Designing an antibody Fv against a MIP18 family-like domain-containing protein

The target is a MIP18 family-like domain-containing protein: MVTEEKIRAALKECYDPEIPVNIVDLGLIYDIRIDGDNVEVDMTLTAPGCPMHVPMSEDARQKIEAIDGVKSAKVNVVWDPPWSPERLSSDAKKALGFGA

The starting Fv, with VH and VL each numbered sequentially: VH: QVQLVQSGAEVKKPGASVKVSCKASGYTSNLAVINWMRQAPGQGLEWMGWIVDGYDKTTYADKFQGRVTFTLDTSISTAYMELSRLRSDDTAVYYCARYHIFIGALLYWGQGTLVTVSS VL: DVVMTQSPLSLPVTLGQPASISCRSSQSHLDTNEPASLHWYLQKPGQSPQLLIYLISNRLSGVPDRFSGSGSGTDFTLKISRVEAEDVGVYYCMQGLGGLFTFGQGTKLEIK

In silico complex, binder last:
């Protein structure tokens, strides 16, 4: 059975090539929608003009499609609301030196 | 901080190839997204393309497609740009630069490598 | 291919006077869902380019507040409120729509 928990686990295997933090902990995942065996994800990037736009979104799509029971995955790159450091997880903030 | 250190100047004849290296050092060993630019004497900056560490993905600017190859050796934190079938108008300073995901721009630049193509 | 056109290409300025450099894009980011990716670099004589302003108007840490950037759509401007001797060099705008970068031709700022 396809669940949000399984999808987040798969997305945690996707890493930024610059920052050793997965895309979930970077706060890049805005929404996960499950319709039966079909999954749609809205993800963002930390800044516009990012060369990782296509490679990172394609990696995410492939990781979701590899989950047992998923027939299709779609990853949309969205820019609203803009990403901000507040979206980092507590662990990511600590690892990157954000916060107090 | 990240430092990018490039290989030394080269003199080449027309028709040869050149391979410029760009080694990342400092606080991280990964290359992330390395961009290559060149600047002919007295001219402006020209983007040549980029290579992504970890995704085996490259993009070349149209002008250079078919003549340039970007590669990485991640074991030594080094990116390479190879330009083939050199001609005199390839004489330029070649730069590598690393994209910064939070700034969204090319923040870290190498010192440049002069490649001179003359007979 | 996005073309970035700078003006002026040569900018002689008296010390202490303001300077303004414009950059025009052949494509508007307003026609896409992606926000504008437009940056300003200074290449001082004999040096590699250095980032001054990123994402239109954000000053990089350590860049003096006399530098400011603005613009939208296809038209972008770098302003220096009071030119100092250390500002000499060539200024480039760079756009990054879709992760593909393009530089303007450069504006050479000189003290007259």
């Amino acid at each position: 059975m396809v669940t949000e928990e399984k999808i987040r686990a798969a997305l945690k295997e996707c890493y930024d090539p610059e920052i050793p933090v997965n895309i979930v902990d970077l706060g890049l995942i805005y929404d996960i929608r499950i319709d039966g065996d079909n999954v749609e994800v809205d993800m963002t990037l930390t800044a516009p003009g990012c060369p990782m736009h296509v490679p990172m979104s394609e990696d995410a799509r492939q990781k979701i499609e590899a989950i047992d029971g998923v027939k299709s995955a779609k990853v949309n790159v969205v820019w609203d609301p803009p990403w901000s450091p507040e979206r980092l997880s507590s662990d990511a903030k600590k690892a990157l030196g954000f916060g107090a | 901080q990240v430092q990018l250190v490039q290989s030394g100047a080269e003199v080449k004849k027309p028709g040869a190839s050149v391979k410029v290296s760009c080694k990342a050092s400092g606080y991280t060993s990964n290359l992330a997204v390395i961009n290559w630019m060149r600047q002919a004497p007295g001219q402006g900056l020209e983007w040549m393309g980029w290579i992504v560490d970890g995704y085996d993905k490259t993009t070349y600017a149209d002008k250079f497609q078919g003549r340039v190859t970007f590669t990485l050796d991640t074991s030594i934190s080094t990116a390479y740009m190879e330009l083939s079938r050199l001609r005199s108008d390839d004489t330029a300073v070649y730069y590598c630069a690393r994209y910064h995901i939070f700034i969204g721009a090319l923040l870290y630049w190498g010192q440049g490598t002069l490649v001179t193509v003359s007979s | 291919d996005v073309v970035m056109t700078q003006s002026p290409l040569s900018l002689p300025v008296t010390l202490g006077q303001p300077a303004s450099i414009s950059c025009r894009s052949s494509q508007s980011h307003l026609d896409t869902n992606e926000p504008a990716s437009l940056h300003w670099y200074l290449q001082k004589p004999g040096q590699s380019p250095q980032l001054l302003i990123y994402l239109i108007s954000n000053r990089l840490s350590g860049v003096p507040d006399r530098f400011s950037g603005s613009g939208s759509g296809t038209d972008f401007t770098l302003k220096i409120s009071r030119v100092e001797a250390e500002d000499v060099g060539v200024y480039y705008c760079m756009q990054g729509l879709g992760g593909l970068f393009t530089f303007g031709q450069g504006t050479k700022l000189e003290i007259k």

None of these binders has been made or tested, so all structures and binding effects are predictions.

Problem. Step 1 changes CDR-L1 of the starting design, the first baseline. What does VL Ser37Met do?

Solution. Computed binding goes down sharply. The serine rests against target Pro48, and with methionine the Fv has no reliable placement on the target. The longer side chain probably lacks room beside the proline ring. Serine stays.

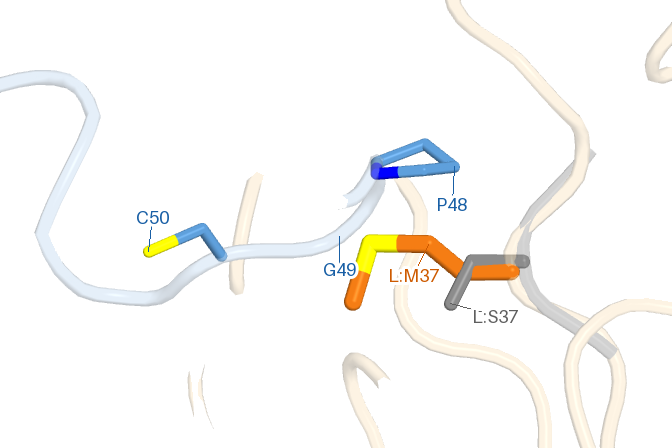
VL Ser37Met is laid onto the earlier design's pose, with the old side chain gray, the new one orange and target Pro48, Gly49 and Cys50 blue. Throughout, dashed lines are the polar contacts of just the one model drawn; the description keeps to bonds found in a majority of the models.

Problem. Step 2 tries VL Pro35Ile in the same loop. How does it fare?

Solution. It comes out far behind in the prediction and is dropped. The proline lies against target Pro48 and Trp79, while the variant's contacts are uncertain. Isoleucine is also nonpolar, so the loss may reflect proline's compact shape or its restraint of the backbone.

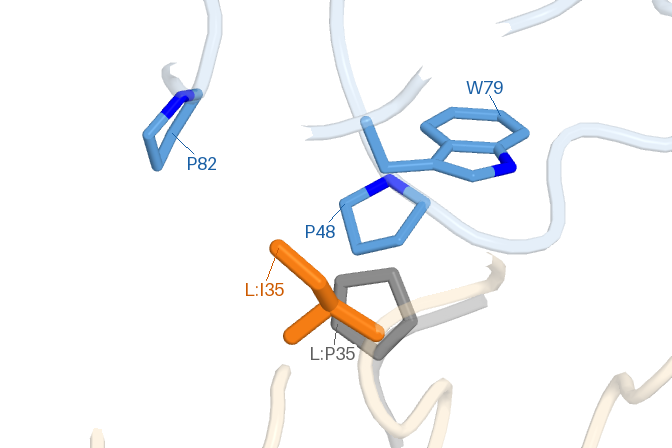
VL Pro35Ile is shown with target Pro48, Trp79 and Pro82.

Problem. Step 3 combines VH Ile101Val in CDR-H3 with VL Ala36Met in CDR-L1. Is the pair expected to help or hurt?

Solution. It is expected to hurt, and neither change is kept. VH Ile101 touches target Asp16, Glu18 and Ile19, and its backbone hydrogen-bonds to target Glu18 and Thr46. VL Ala36 only grazes target Pro48. Valine may lose packing or methionine may crowd the loop, but the variant's pose is uncertain and the two effects cannot be separated.

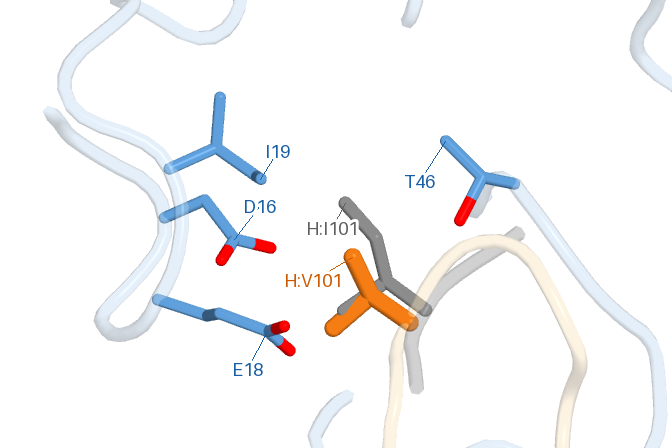
VH Ile101Val is shown with target Asp16, Glu18, Ile19 and Thr46.

Problem. What follows in step 4 from VH Val33Ile in CDR-H1 together with VH Tyr99Val in CDR-H3?

Solution. The variant is a poorer predicted binder, so the baseline stands. VH Val33 meets target Pro51 and Met52, and VH Tyr99 covers target Cys50 and Pro51. No dependable complex emerges after the changes. Losing the broad aromatic ring is a plausible cause, though isoleucine could contribute.

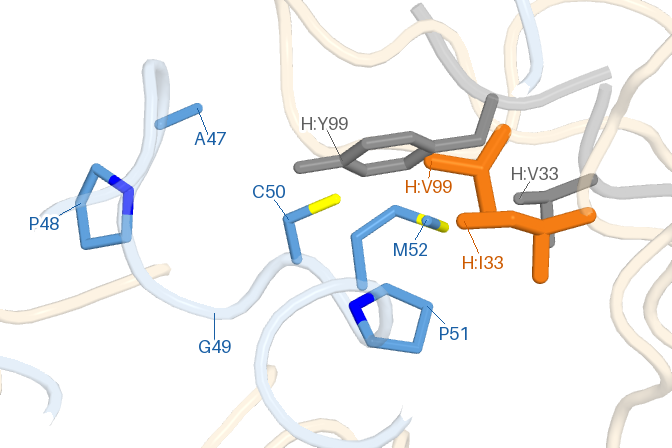
VH Tyr99Val and Val33Ile are shown with the target stretch from Ala47 to Met52.

Problem. Step 5 makes VH Val33Phe alone. What does an aromatic ring do here?

Solution. Computed binding stays about level, and valine remains. Phenylalanine keeps the contacts with target Pro51 and Met52 and adds Pro17. VH Val52 also reaches target Pro17, and VH Arg98 forms a salt bridge with target Glu18. However, VH Tyr55 loses its packing against target Pro55 and its hydrogen bond to target Asp59, so gains and losses may cancel.

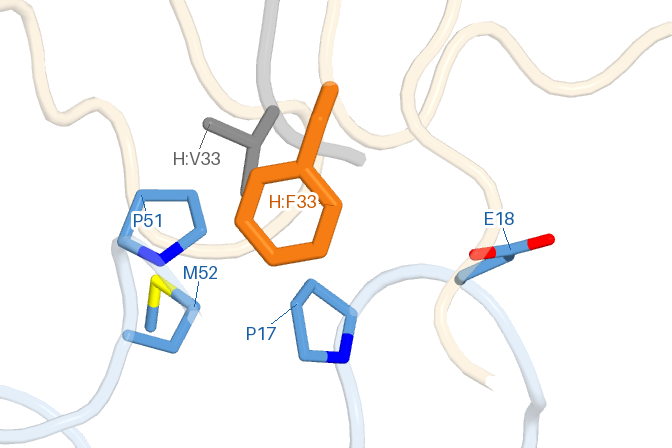
VH Val33Phe is shown with target Pro17, Glu18, Pro51 and Met52.

Problem. Step 6 moves to CDR-L3. How does VL Gly96Leu compare with the baseline?

Solution. It is a much poorer predicted binder and is set aside. The glycine only brushes target Gly49, yet the leucine variant cannot be placed with confidence. A residue with little contact can still matter, here perhaps by leaving space or allowing a particular backbone bend.

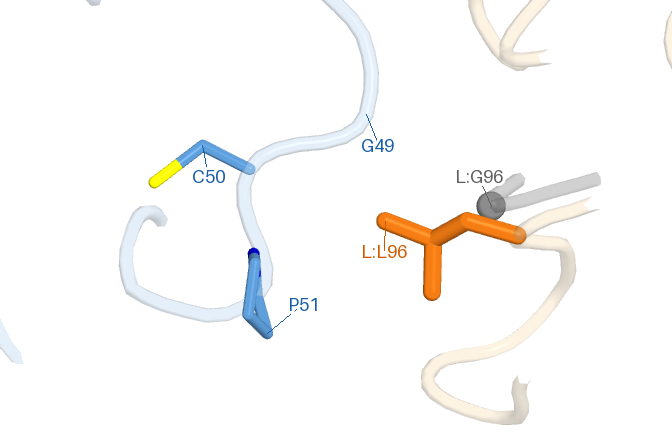
VL Gly96Leu is shown with target Gly49, Cys50 and Pro51.

Problem. In step 7, what is the effect of VL Glu34Met in CDR-L1?

Solution. The change is expected to hurt badly, so glutamate stays. It lies along target Pro48 and Trp79 and hydrogen-bonds to the backbone of target Gly49. Methionine has similar reach but is a poor hydrogen-bond acceptor. That may explain the loss, although the variant's binding arrangement is unresolved.

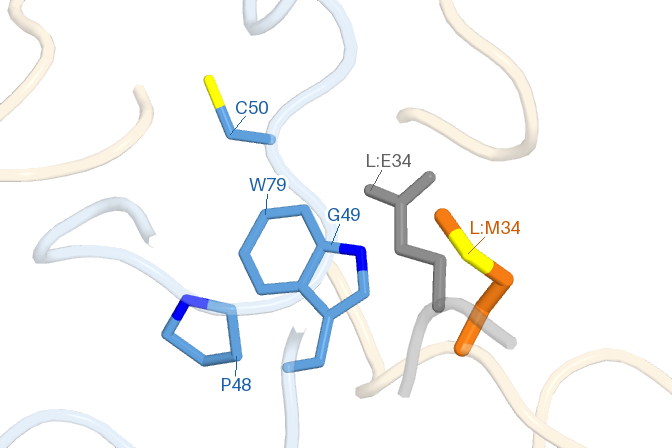
VL Glu34Met is shown with target Pro48, Gly49, Cys50 and Trp79.

Problem. Step 8 pairs VH Asn30His in CDR-H1 with VH Ile101Lys. Where does this variant land?

Solution. It roughly ties with the baseline in the prediction and is not adopted. Lysine preserves isoleucine's contacts, adds packing against target Thr46 and forms a salt bridge with target Asp16. Histidine gives up asparagine's hydrogen bonds to the backbone of target Pro17 and Glu18. VH Tyr55 also loses its bond to target Asp59, and VH Lys57 leaves target Pro55. These losses may offset the new charge pair.

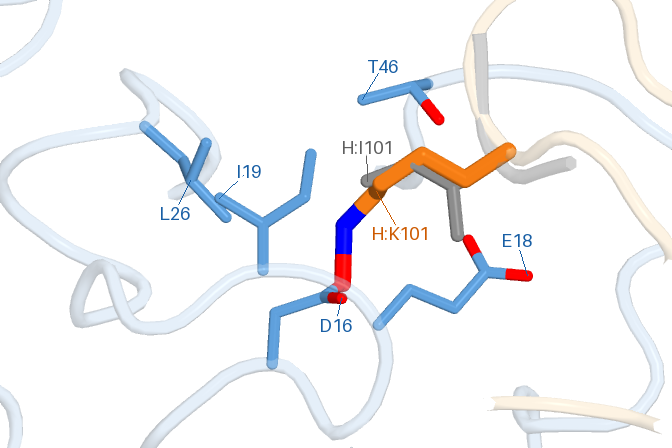
VH Ile101Lys is shown with target Asp16, Glu18, Ile19, Leu26 and Thr46.

Problem. Step 9 removes a methyl group from CDR-H1 through VH Ala32Gly. What happens?

Solution. Computed binding goes up, and this becomes the baseline. Alanine presses against target Glu18, whereas glycine only skims target Pro17 and Glu18, and VH Val52 gains contact with that proline. Less bulk or a freer backbone may let the Fv settle better against this target loop.

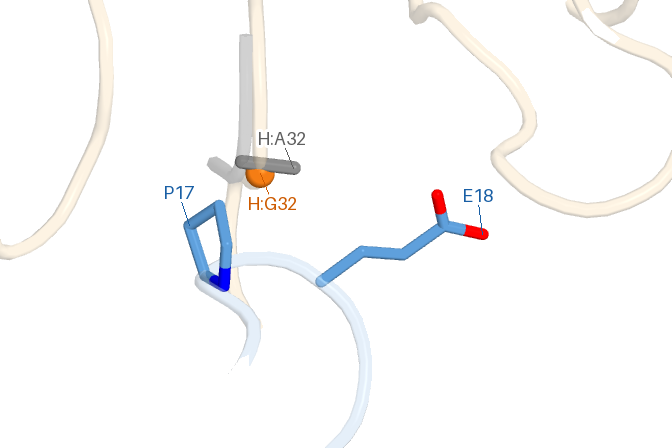
VH Ala32Gly is shown with target Pro17 and Glu18.

Problem. Step 10 puts VL Leu55Tyr into CDR-L2. Which way does the prediction move?

Solution. The variant comes out far behind, and leucine is retained. Leucine sits against target Pro48, but tyrosine leaves the complex without a trustworthy pose. As with VL Ser37Met, the space around this proline seems too tight for a larger group.

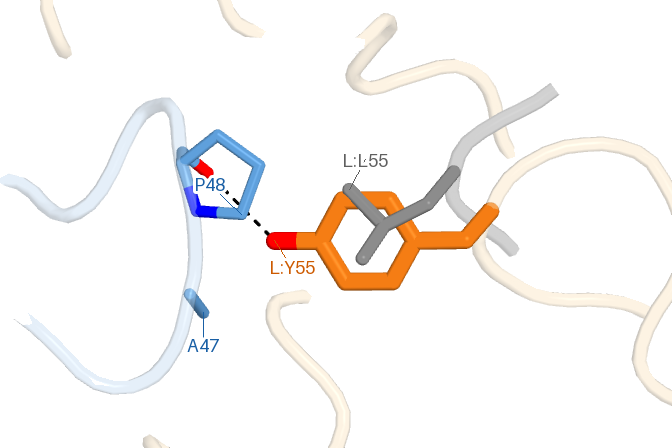
VL Leu55Tyr is shown with target Ala47 and Pro48.

Problem. Step 11 adds one carbon in CDR-H2. What does VH Val52Ile do?

Solution. It gives a better predicted binder and is carried forward. Isoleucine keeps valine's contacts with target Pro17 and Met52 and also reaches Pro51, while VH Tyr55 picks up target Met56. The extra carbon probably fills out the fit against this nonpolar patch.

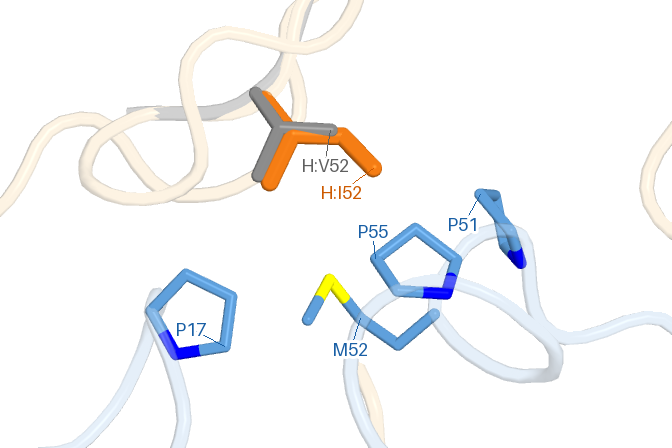
VH Val52Ile is shown with target Pro17, Pro51, Met52 and Pro55.

Problem. How does VH Phe102Asn, in CDR-H3, fare in step 12?

Solution. Computed binding goes down steeply, so phenylalanine stays. Its ring nestles among target Ile19, Thr46, Trp83 and Leu96, whereas asparagine offers only a hydrogen bond to that threonine. Other contacts shift both ways: VH Arg98 gains a salt bridge with target Glu18, for example, while VH Ile52 loses target Pro17. The new polar bonds apparently cannot replace the burial of a large hydrophobic surface.

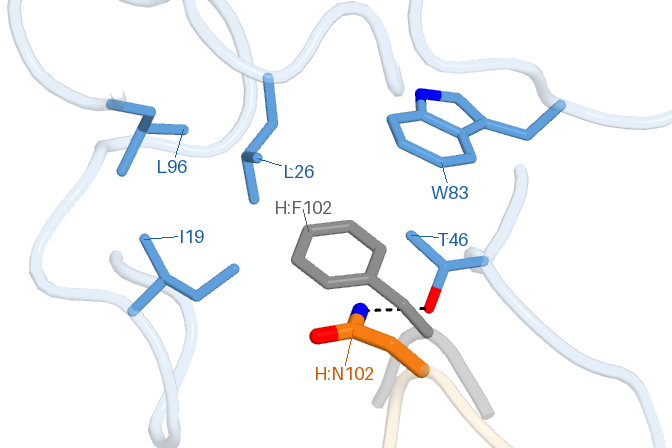
VH Phe102Asn is shown with target Ile19, Leu26, Thr46, Trp83 and Leu96.

Problem. Step 13 tries VH His100Gln, also in CDR-H3. What is the result?

Solution. Predicted binding is essentially unchanged, and the baseline holds. Both side chains make only glancing contact with target Glu18, so glutamine seems to add nothing. VH Phe102 loses touch with target Leu96 at no evident cost.

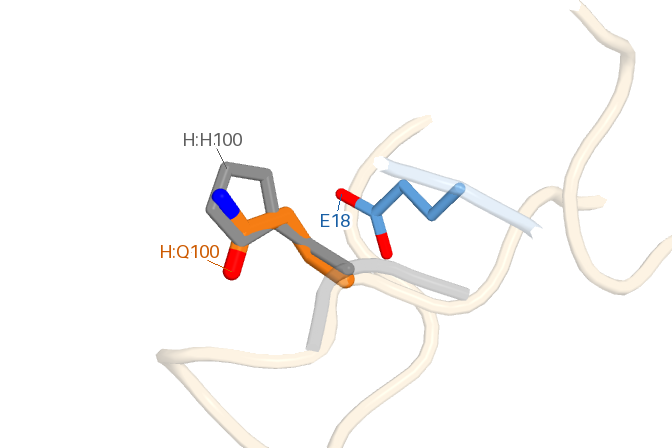
VH His100Gln is shown with target Glu18.

Problem. Step 14 joins VH His100Lys with VL Gly98Gln in CDR-L3. How does the pair compare?

Solution. It comes out ahead in the prediction, and both changes enter the baseline. Lysine turns histidine's faint contact with target Glu18 into a salt bridge. Glutamine lightly touches target Gly49, Cys50 and His53, where glycine has no steady contact. Among other shifts, VL Ser37 gains a hydrogen bond to the backbone of target Pro48, while some VH packing against target Pro51, Met52 and Met56 is lost. The salt bridge is an appealing explanation, but this step cannot credit either change alone.

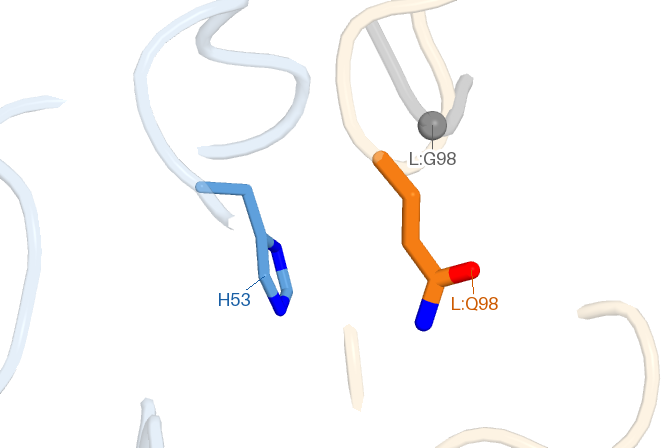
VL Gly98Gln is shown with target His53.

Problem. Step 15 makes VH Lys100Val. Is that expected to help or hurt?

Solution. It is expected to hurt greatly, and lysine is kept. Valine scarcely reaches target Glu18, so the salt bridge disappears. Other losses include a backbone hydrogen bond between VH Gly32 and target Pro17, though VH Ile101 gains one to target Thr46. With VL Gln98 still present, the result suggests that the long, positive side chain matters in itself.

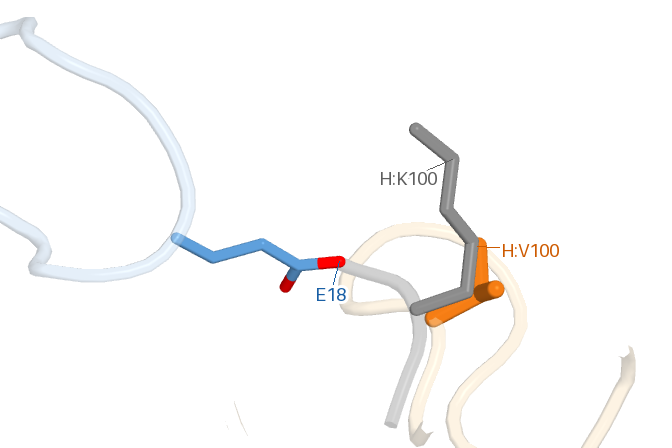
VH Lys100Val is shown with target Glu18.

Problem. Step 16 returns to CDR-H1. What does VH Gly32Pro do?

Solution. The variant is a far poorer predicted binder, and glycine stays. Proline packs against target Pro17 and Glu18, but glycine's backbone hydrogen bond to target Pro17 is gone. VH Ile52 trades target Pro55 for Pro51, and VH Asn30 loses its packing against target Glu18. Proline has no backbone NH to donate and stiffens the loop, either of which could explain the fall.

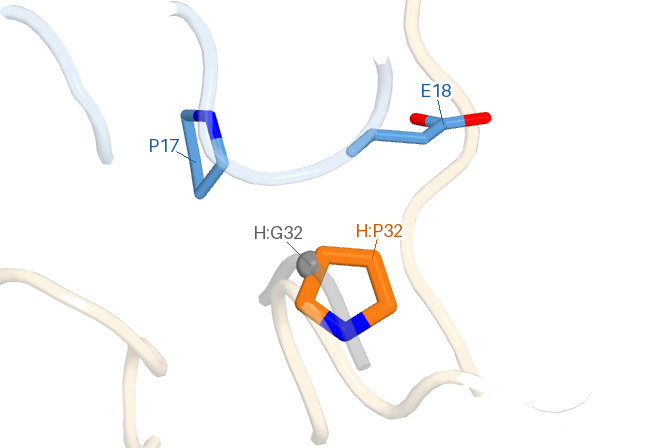
VH Gly32Pro is shown with target Pro17 and Glu18.

The best design overall comes from step 14 and carries VH Ala32Gly, VH Val52Ile, VH His100Lys and VL Gly98Gln. It comes out far ahead of the start in the prediction, with a confidently modelled interface.

Its sequence is: VH: QVQLVQSGAEVKKPGASVKVSCKASGYTSNLGVINWMRQAPGQGLEWMGWIIDGYDKTTYADKFQGRVTFTLDTSISTAYMELSRLRSDDTAVYYCARYKIFIGALLYWGQGTLVTVSS VL: DVVMTQSPLSLPVTLGQPASISCRSSQSHLDTNEPASLHWYLQKPGQSPQLLIYLISNRLSGVPDRFSGSGSGTDFTLKISRVEAEDVGVYYCMQGLQGLFTFGQGTKLEIK

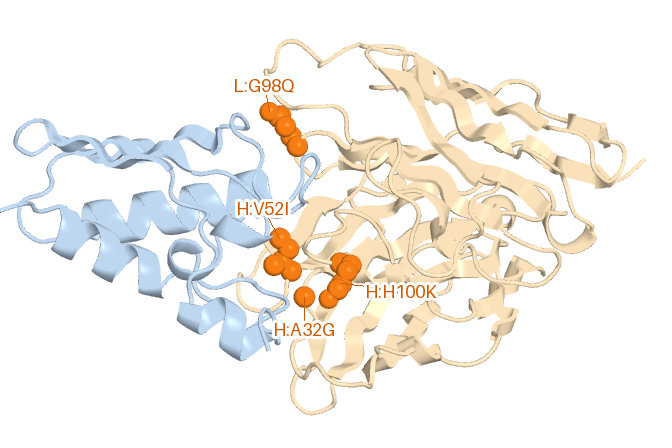
The whole final complex shows the target pale blue and the binder pale orange, with side chains that differ from the start as orange spheres.

Along the target loop from Asp16 to Ile19, the predictions favor a long, positive side chain at VH 100 to pair with target Glu18, and glycine over alanine or proline at VH 32. VH 101 packs along the same loop, with isoleucine retained and lysine apparently tolerated. VH 102 suits a large hydrophobic ring facing target Ile19, Trp83 and Leu96, and a small polar replacement is best avoided.

Around target Pro17, Pro51, Met52 and Pro55, the predictions favor nonpolar packing, with isoleucine preferred to valine at VH 52. VH Trp50, Tyr55 and Tyr99 and VL Phe101 supply aromatic contacts, though none is varied alone. Extra bulk at VH 33 brings no predicted gain.

Near target Pro48, Gly49 and Trp79, the predictions favor the existing VL fit: hydrogen-bonding Glu34, rigid Pro35, small Ser37, aliphatic Leu55 and flexible Gly96. Each replacement tried at these positions sharply lowers computed binding, which argues against adding bulk or removing polar partners there.